Side chains at the interface of a HypC-family minibinder

The starting design was a 94-residue helical minibinder, modelled against a HypC/HybG/HupF family hydrogenase formation chaperone from the TACK group. Its first two helices lay against the target's C-terminal helix, while its opening loop reached toward the target's N-terminal region.

Target sequence: MCLGIPARIVNVKGDRAVVDFGGVTREVDTSLIEVSPGDYVIVHAGIVISKVDREEAEETLKLLKEIVEAISGREGPDG

Starting binder: SLAHISNHLFLAALGFFLYKMLKAKKAHEGSKEVDKDIERKIRMAKKFIDKQMPKKAKDIKKKMDEISALDVDDPDFDKKFDKLKAELVAIANN

This is the structural model for those sequences.
Amino acid sequence: MCLGIPARIVNVKGDRAVVDFGGVTREVDTSLIEVSPGDYVIVHAGIVISKVDREEAEETLKLLKEIVEAISGREGPDG
Amino acid sequence: SLAHISNHLFLAALGFFLYKMLKAKKAHEGSKEVDKDIERKIRMAKKFIDKQMPKKAKDIKKKMDEISALDVDDPDFDKKFDKLKAELVAIANN
């Protein structure tokens, strides 16, 4: 029931890593895919399932934040 | 937060996002720059949906297109939007 969200690998420790979802960090399972700090990945249900391009990941995260913030009603067409 | 958003909440947010895009398009009186930026954002949202909700993506994108086609100047705009948004959110149950 979870979305796959882009994140950046911050550090790696065994089969786990800390990732950054654009300001919020969490520990995730990396047993499926070998990763290194600085990699951009897709996280689904707490598990890294693929690597993604940095530009694509950053643009997707920016879009997702804009979508989620629409619920708050804080952003109109320019503010 | 992004890390814990449910499908229902995400689709509700997507509906309101499209509402805001329609209002922005109207407010800028058809500026080509604004139109292209809105189209780019919607295209990126559809790509995200294809990757993340592949079994529901066709239905979600059809509903996104129906919402995007609404006429902001229609006296029944808000009523039509509310109905389509509810249908969009309901796709999470399919």
């Amino acid at each position: 029931m979870c979305l796959g969200i882009p994140a950046r690998i911050v550090n790696v420790k065994g089969d786990r890593a800390v990732v950054d979802f654009g300001g919020v960090t969490r520990e995730v399972d990396t047993s499926l895919i070998e990763v290194s700090p600085g990699d951009y990945v897709i996280v689904h249900a707490g598990i890294v399932i693929s690597k993604v391009d940095r530009e694509e990941a950053e643009e997707t995260l920016k879009l997702l934040k804009e979508i989620v913030e629409a619920i708050s009603g804080r952003e109109g067409p320019d503010g | 937060s992004l890390a814990h958003i449910s499908n229902h909440l995400f689709l509700a947010a997507l509906g309101f996002f499209l509402y805001k895009m329609l209002k922005a398009k109207k407010a800028h009186e058809g500026s080509k720059e604004v139109d292209k930026d809105i189209e780019r954002k919607i295209r990126m949202a559809k790509k995200f949906i294809d990757k993340q909700m592949p079994k529901k993506a066709k239905d979600i994108k059809k509903k996104m297109d129906e919402i995007s086609a609404l006429d902001v100047d229609d006296p029944d705009f808000d009523k039509k939007f509310d109905k389509l948004k509810a249908e969009l959110v309901a796709i999470a149950n399919n």

Binder Phe10, Phe17 and Phe48 covered a hydrophobic surface that included target Leu3, Leu64 and Ile67, and binder lysines paired with target Glu56 and Glu66. All structures and binding effects described here were computed, not measured. Each trial made one mutation in the parent, the best design up to that point.

In the first trial, A13V gave a large predicted loss. Binder Ala13, in the first helix, had sat against target Ile67 and Ile71, and the valine variant could not be placed reliably. There was probably too little room for a branched side chain.

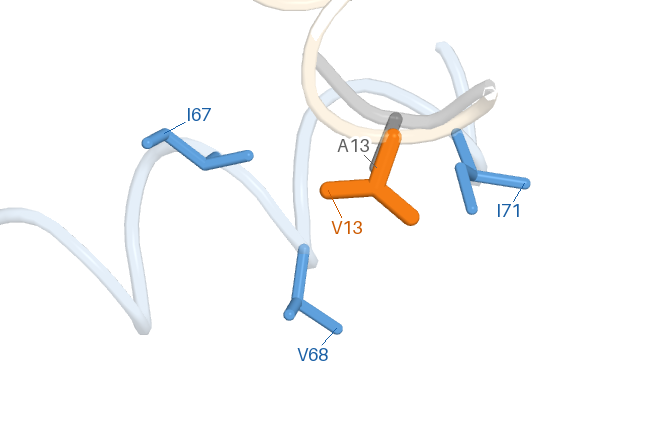
A13V laid onto the parent's pose near target Ile67 and Ile71, with the old side chain gray, the new one orange and target residues blue. The close-ups each come from a single predicted structure, whose polar contacts are dashed; a bond that most other predictions lack is treated as absent in the text.

L2V left predicted binding about the same. In the binder's opening loop, Leu2 had touched target Leu64, while valine also reached Ile5, Phe21 and Val68. Having more neighbors brought no clear benefit, and the parent was kept.

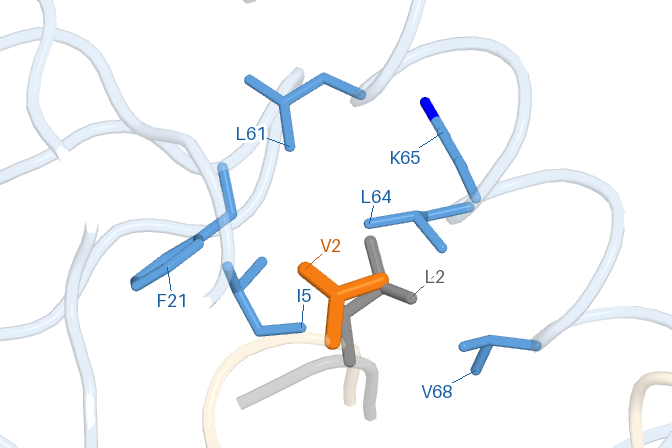
L2V among target Ile5, Phe21, Leu64 and Val68.

H4R came out behind in the prediction. Binder His4 had hydrogen-bonded to target Arg26, and with arginine no dependable binding mode emerged. Bringing two positive charges together may have been the problem.

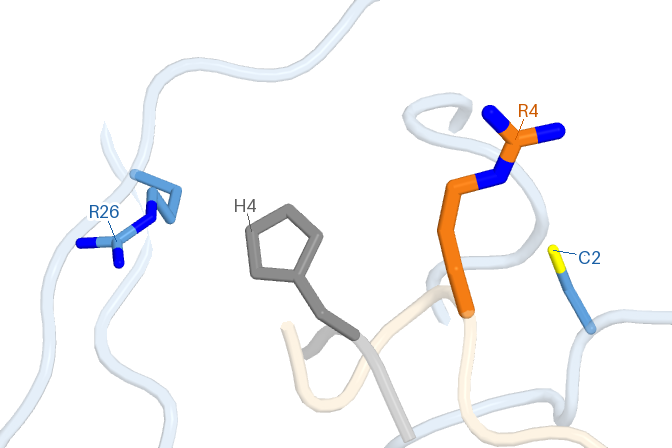
H4R near target Cys2 and Arg26.

K41R was predicted to impair binding severely. Lys41, in the binder's second helix, had lain against target Leu63 and formed a salt bridge with Glu66. Arginine preserved the charge but left the complex uncertain, suggesting that shape also mattered here.

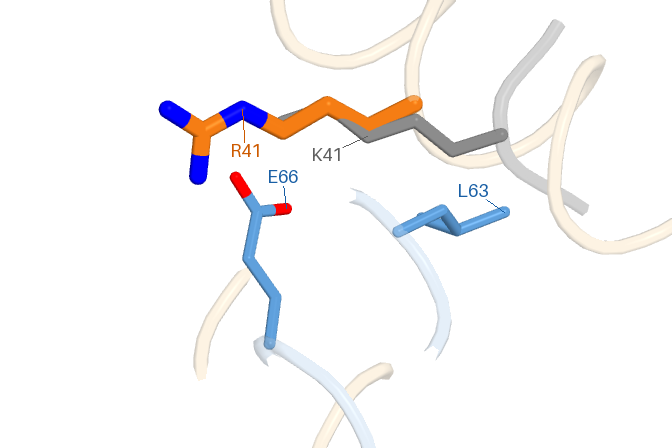
K41R beside target Leu63 and Glu66.

I5L brought a predicted gain and was carried forward. Binder Ile5 had touched only target Leu3, whereas leucine also reached the target's Ile5 and Val68. Nearby, binder Leu2 picked up target Phe21. Moving the branch one carbon farther from the backbone apparently let the side chain fill this hydrophobic patch better.

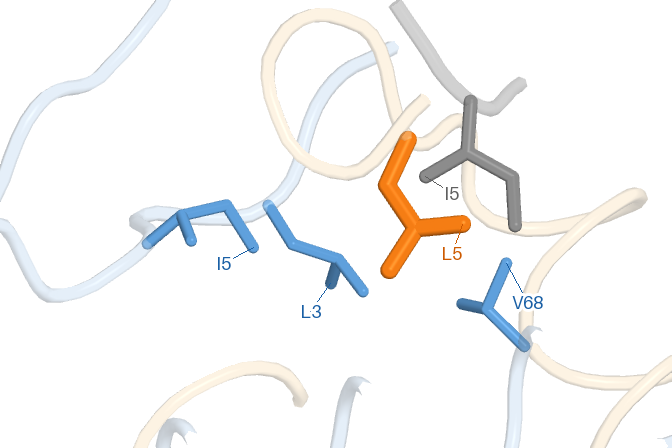
I5L with target Leu3, Ile5 and Val68.

On this new parent, L2Q was expected to reduce affinity sharply. Binder Leu2 had rested on target Phe21 and Leu64, and the glutamine variant found no convincing fit. Since valine had been tolerated, the site seemed to need nonpolar character more than one exact shape.

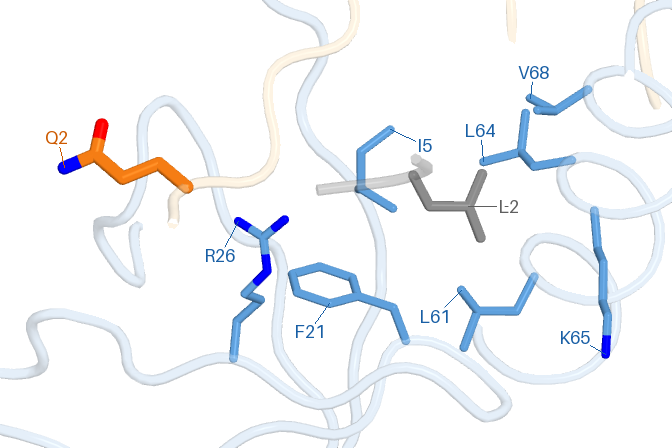
L2Q laid onto the parent's pose near target Phe21 and Leu64.

Q52N produced a predicted loss. Gln52, in the binder's second helix, had both nestled against target Gly4 and hydrogen-bonded to its backbone. Asparagine kept the bond but lost the packing, plausibly because it is one methylene shorter.

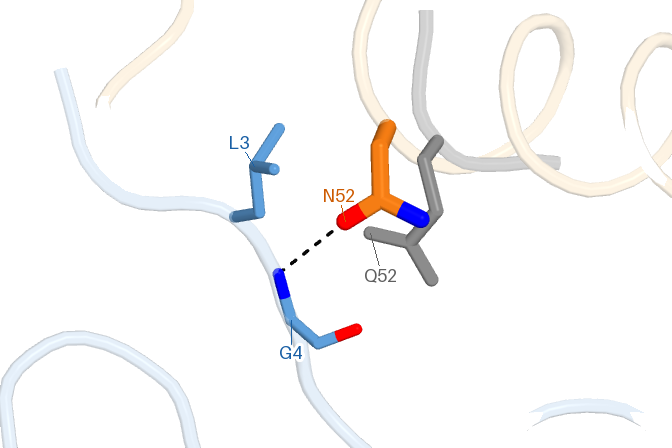
Q52N beside target Leu3 and Gly4.

At the same position, Q52R fell far behind in the prediction. The model no longer settled on a clear arrangement. Together with the asparagine result, this suggested that target Gly4 suited a neutral amide with glutamine's reach.

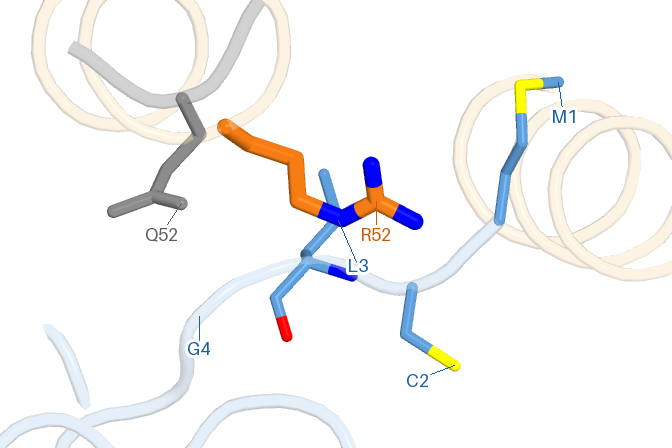
Q52R laid onto the parent's pose near target Met1 through Gly4.

F16E was predicted to improve binding and joined the parent. Phe16, in the binder's first helix, had leaned on target Ala70 and Ile71. Glutamate kept both contacts and added a salt bridge to target Arg74, in the loop beyond the helix. That arginine also gained packing from binder Tyr19 and Phe81 and a salt bridge from binder Asp82. The new charge seemed to draw a flexible part of the target into a site that several binder residues could share.

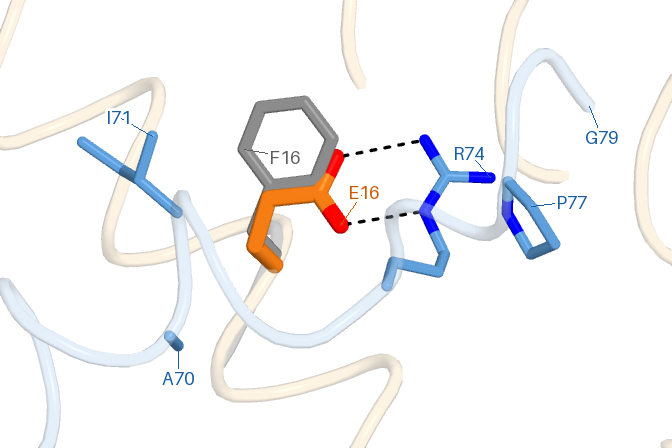
F16E with target Ala70, Ile71 and Arg74.

F81H made no appreciable difference to the prediction and was not kept. In the binder's fourth helix, the packing of Phe81 against target Arg74 gave way to a hydrogen bond from histidine, apparently an even trade.

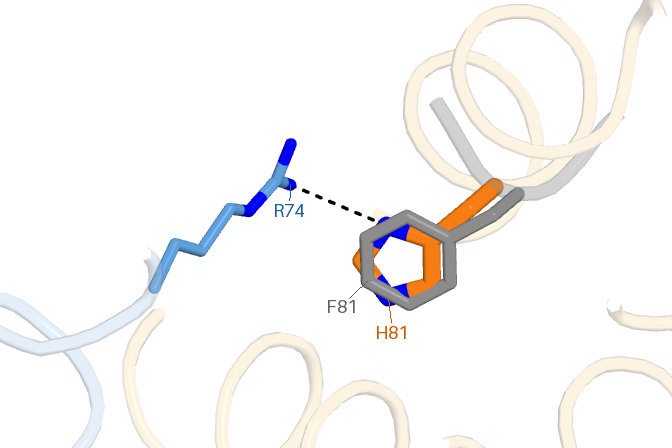
F81H beside target Arg74.

With F48N came a large predicted loss. Binder Phe48 had spanned target Leu3, Thr60 and Leu64, linking the target's N-terminus to its helix. The asparagine variant had no reliable placement, probably because a small polar amide could not replace the ring on that surface.

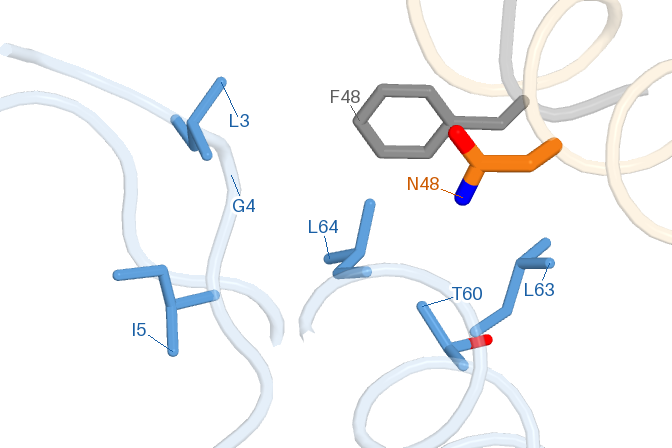
F48N among target Leu3, Thr60 and Leu64.

D82Y was expected to reduce affinity. The salt bridge from binder Asp82 to target Arg74 disappeared, and tyrosine only grazed the arginine. Binder Phe81 also lost Arg74, and binder Leu9 lost target Ile71. New contacts in the opening loop, and relief of the like-charge approach between binder Lys85 and target Arg74, evidently did not compensate.

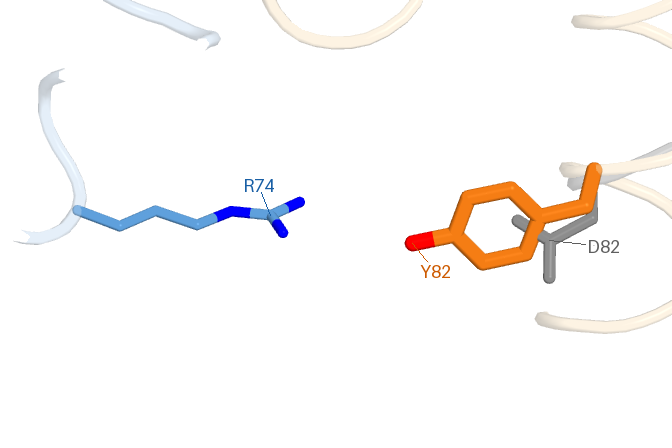
D82Y beside target Arg74.

M53V came out behind the parent in the prediction. Met53, in the loop after the binder's second helix, had contacted target Leu3. Valine met target Met1 instead, and binder His4 lost its hydrogen bond to target Arg26. Reaching Leu3 may have required the longer side chain.

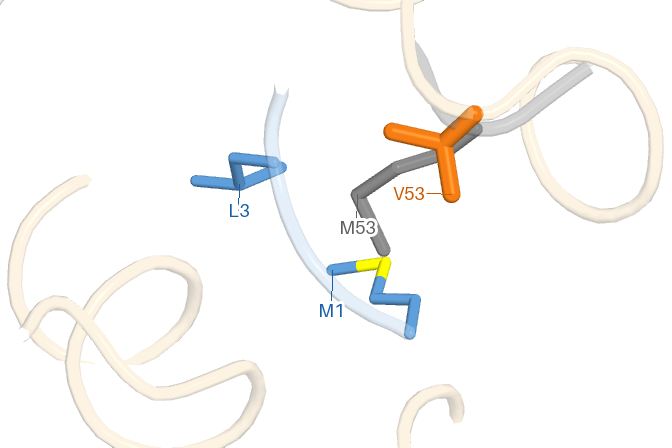
M53V near target Met1 and Leu3.

N7E was expected to enhance affinity, and this variant became the parent. Asn7, at the start of the binder's first helix, had only brushed target Met1 and Leu3. Glutamate packed against both, and backbone-to-backbone hydrogen bonds formed between binder Glu7 and target Met1 and between binder Leu5 and target Leu3. The benefit therefore seemed to come from packing and main-chain alignment, with no new salt bridge involved.

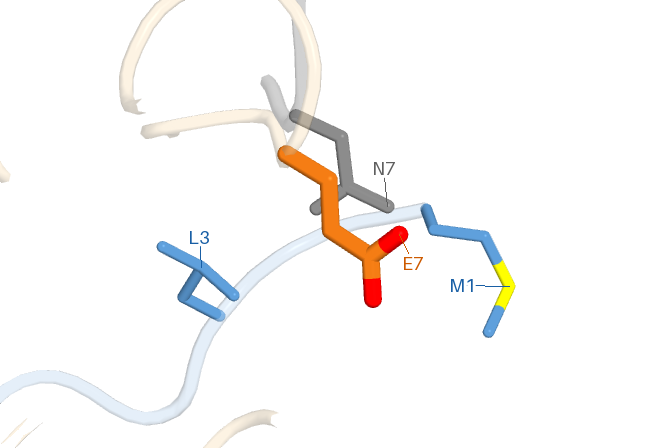
N7E with target Met1 and Leu3.

H28Y was neutral in the prediction, so the parent stood. Farther along the binder's first helix, neither histidine nor tyrosine made lasting contact with the target, which likely explained the indifference.

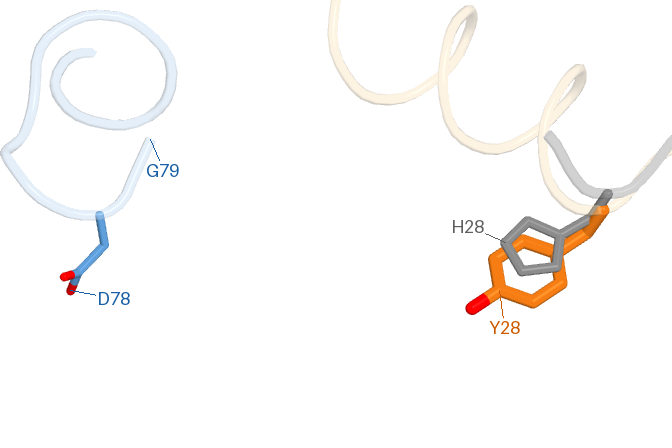
H28Y with target Asp78 and Gly79.

S6W was predicted to impair binding greatly. Binder Ser6 had lightly touched target Met1, Cys2 and Leu3. Tryptophan held no consistent contact, and the binder shifted: its Leu2 left target Leu64, its Ala3 left target Phe21, and its Leu5 lost the backbone bond to target Leu3. The bulky ring probably could not be accommodated without displacing the loop.

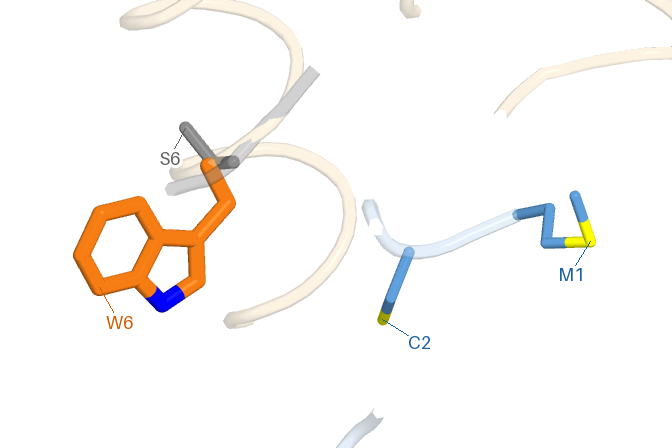
S6W near target Met1 and Cys2.

F81H, tried again on the parent that now carried N7E, came out level in the prediction and was set aside. This time histidine only skimmed target Arg74, where phenylalanine had packed, and binder Glu16 lost its packing against that arginine too. The contacts did not explain why this cost so little.

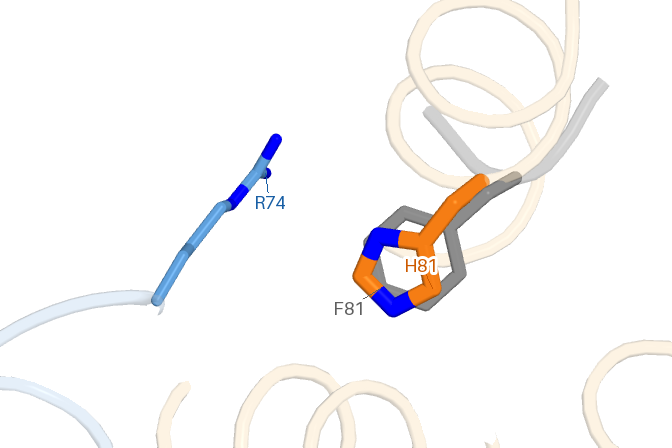
F81H with target Arg74.

K41L led to a large predicted loss. Leucine could not form the salt bridge that binder Lys41 had made with target Glu66, and it scarcely reached that residue or Leu63. Elsewhere, binder Leu2 gained target Phe21, while binder Glu16 lost packing against target Arg74. Given the arginine result, the position appeared to need both lysine's charge and its slender shape.

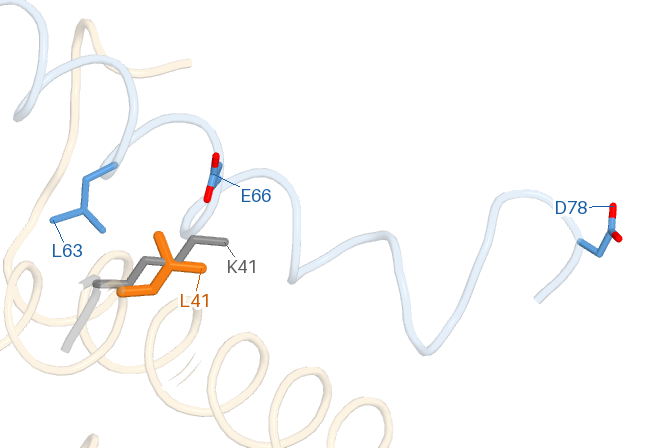
K41L near target Leu63 and Glu66.

The best design overall was I5L/N7E/F16E, which came out far ahead of the start in the prediction and had a confidently modelled interface.

Final binder: SLAHLSEHLFLAALGEFLYKMLKAKKAHEGSKEVDKDIERKIRMAKKFIDKQMPKKAKDIKKKMDEISALDVDDPDFDKKFDKLKAELVAIANN

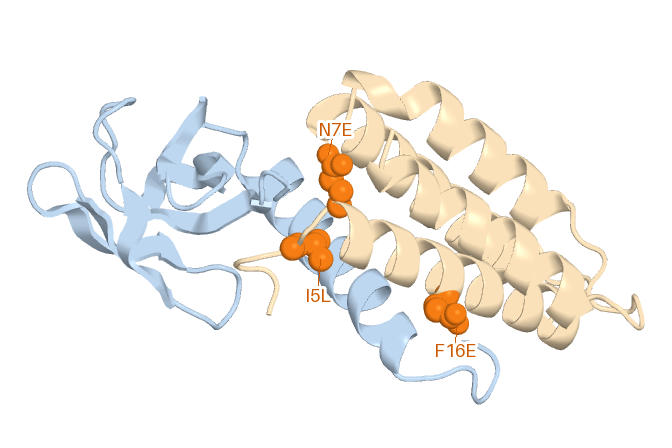
The final complex, with the target pale blue, the binder pale orange and the I5L/N7E/F16E side chains as orange spheres.

Against this target, the predictions favored a hydrophobic center with closely fitted side chains. That meant an aromatic ring at binder position 48 over target Leu3 and Leu64, leucine at 5, methionine at 53, a small alanine at 13, and leucine or valine at 2. Binder Phe10, Phe17 and Met44 also lined the interface but were not varied.

Around that center, the predictions favored holding both ends of the target. Binder Leu5, Glu7 and Gln52 hydrogen-bonded to its N-terminal backbone, acidic side chains at binder positions 16 and 82 paired with target Arg74, and binder Lys41 met target Glu66 in between. Binder positions 28 and 81 tolerated the swaps tried. The changes to avoid in the binder were added bulk at 6 or 13, polar amides at 2 or 48, arginine at 4, 41 or 52, shorter side chains at 52 or 53, and removal of the charge at 41 or 82.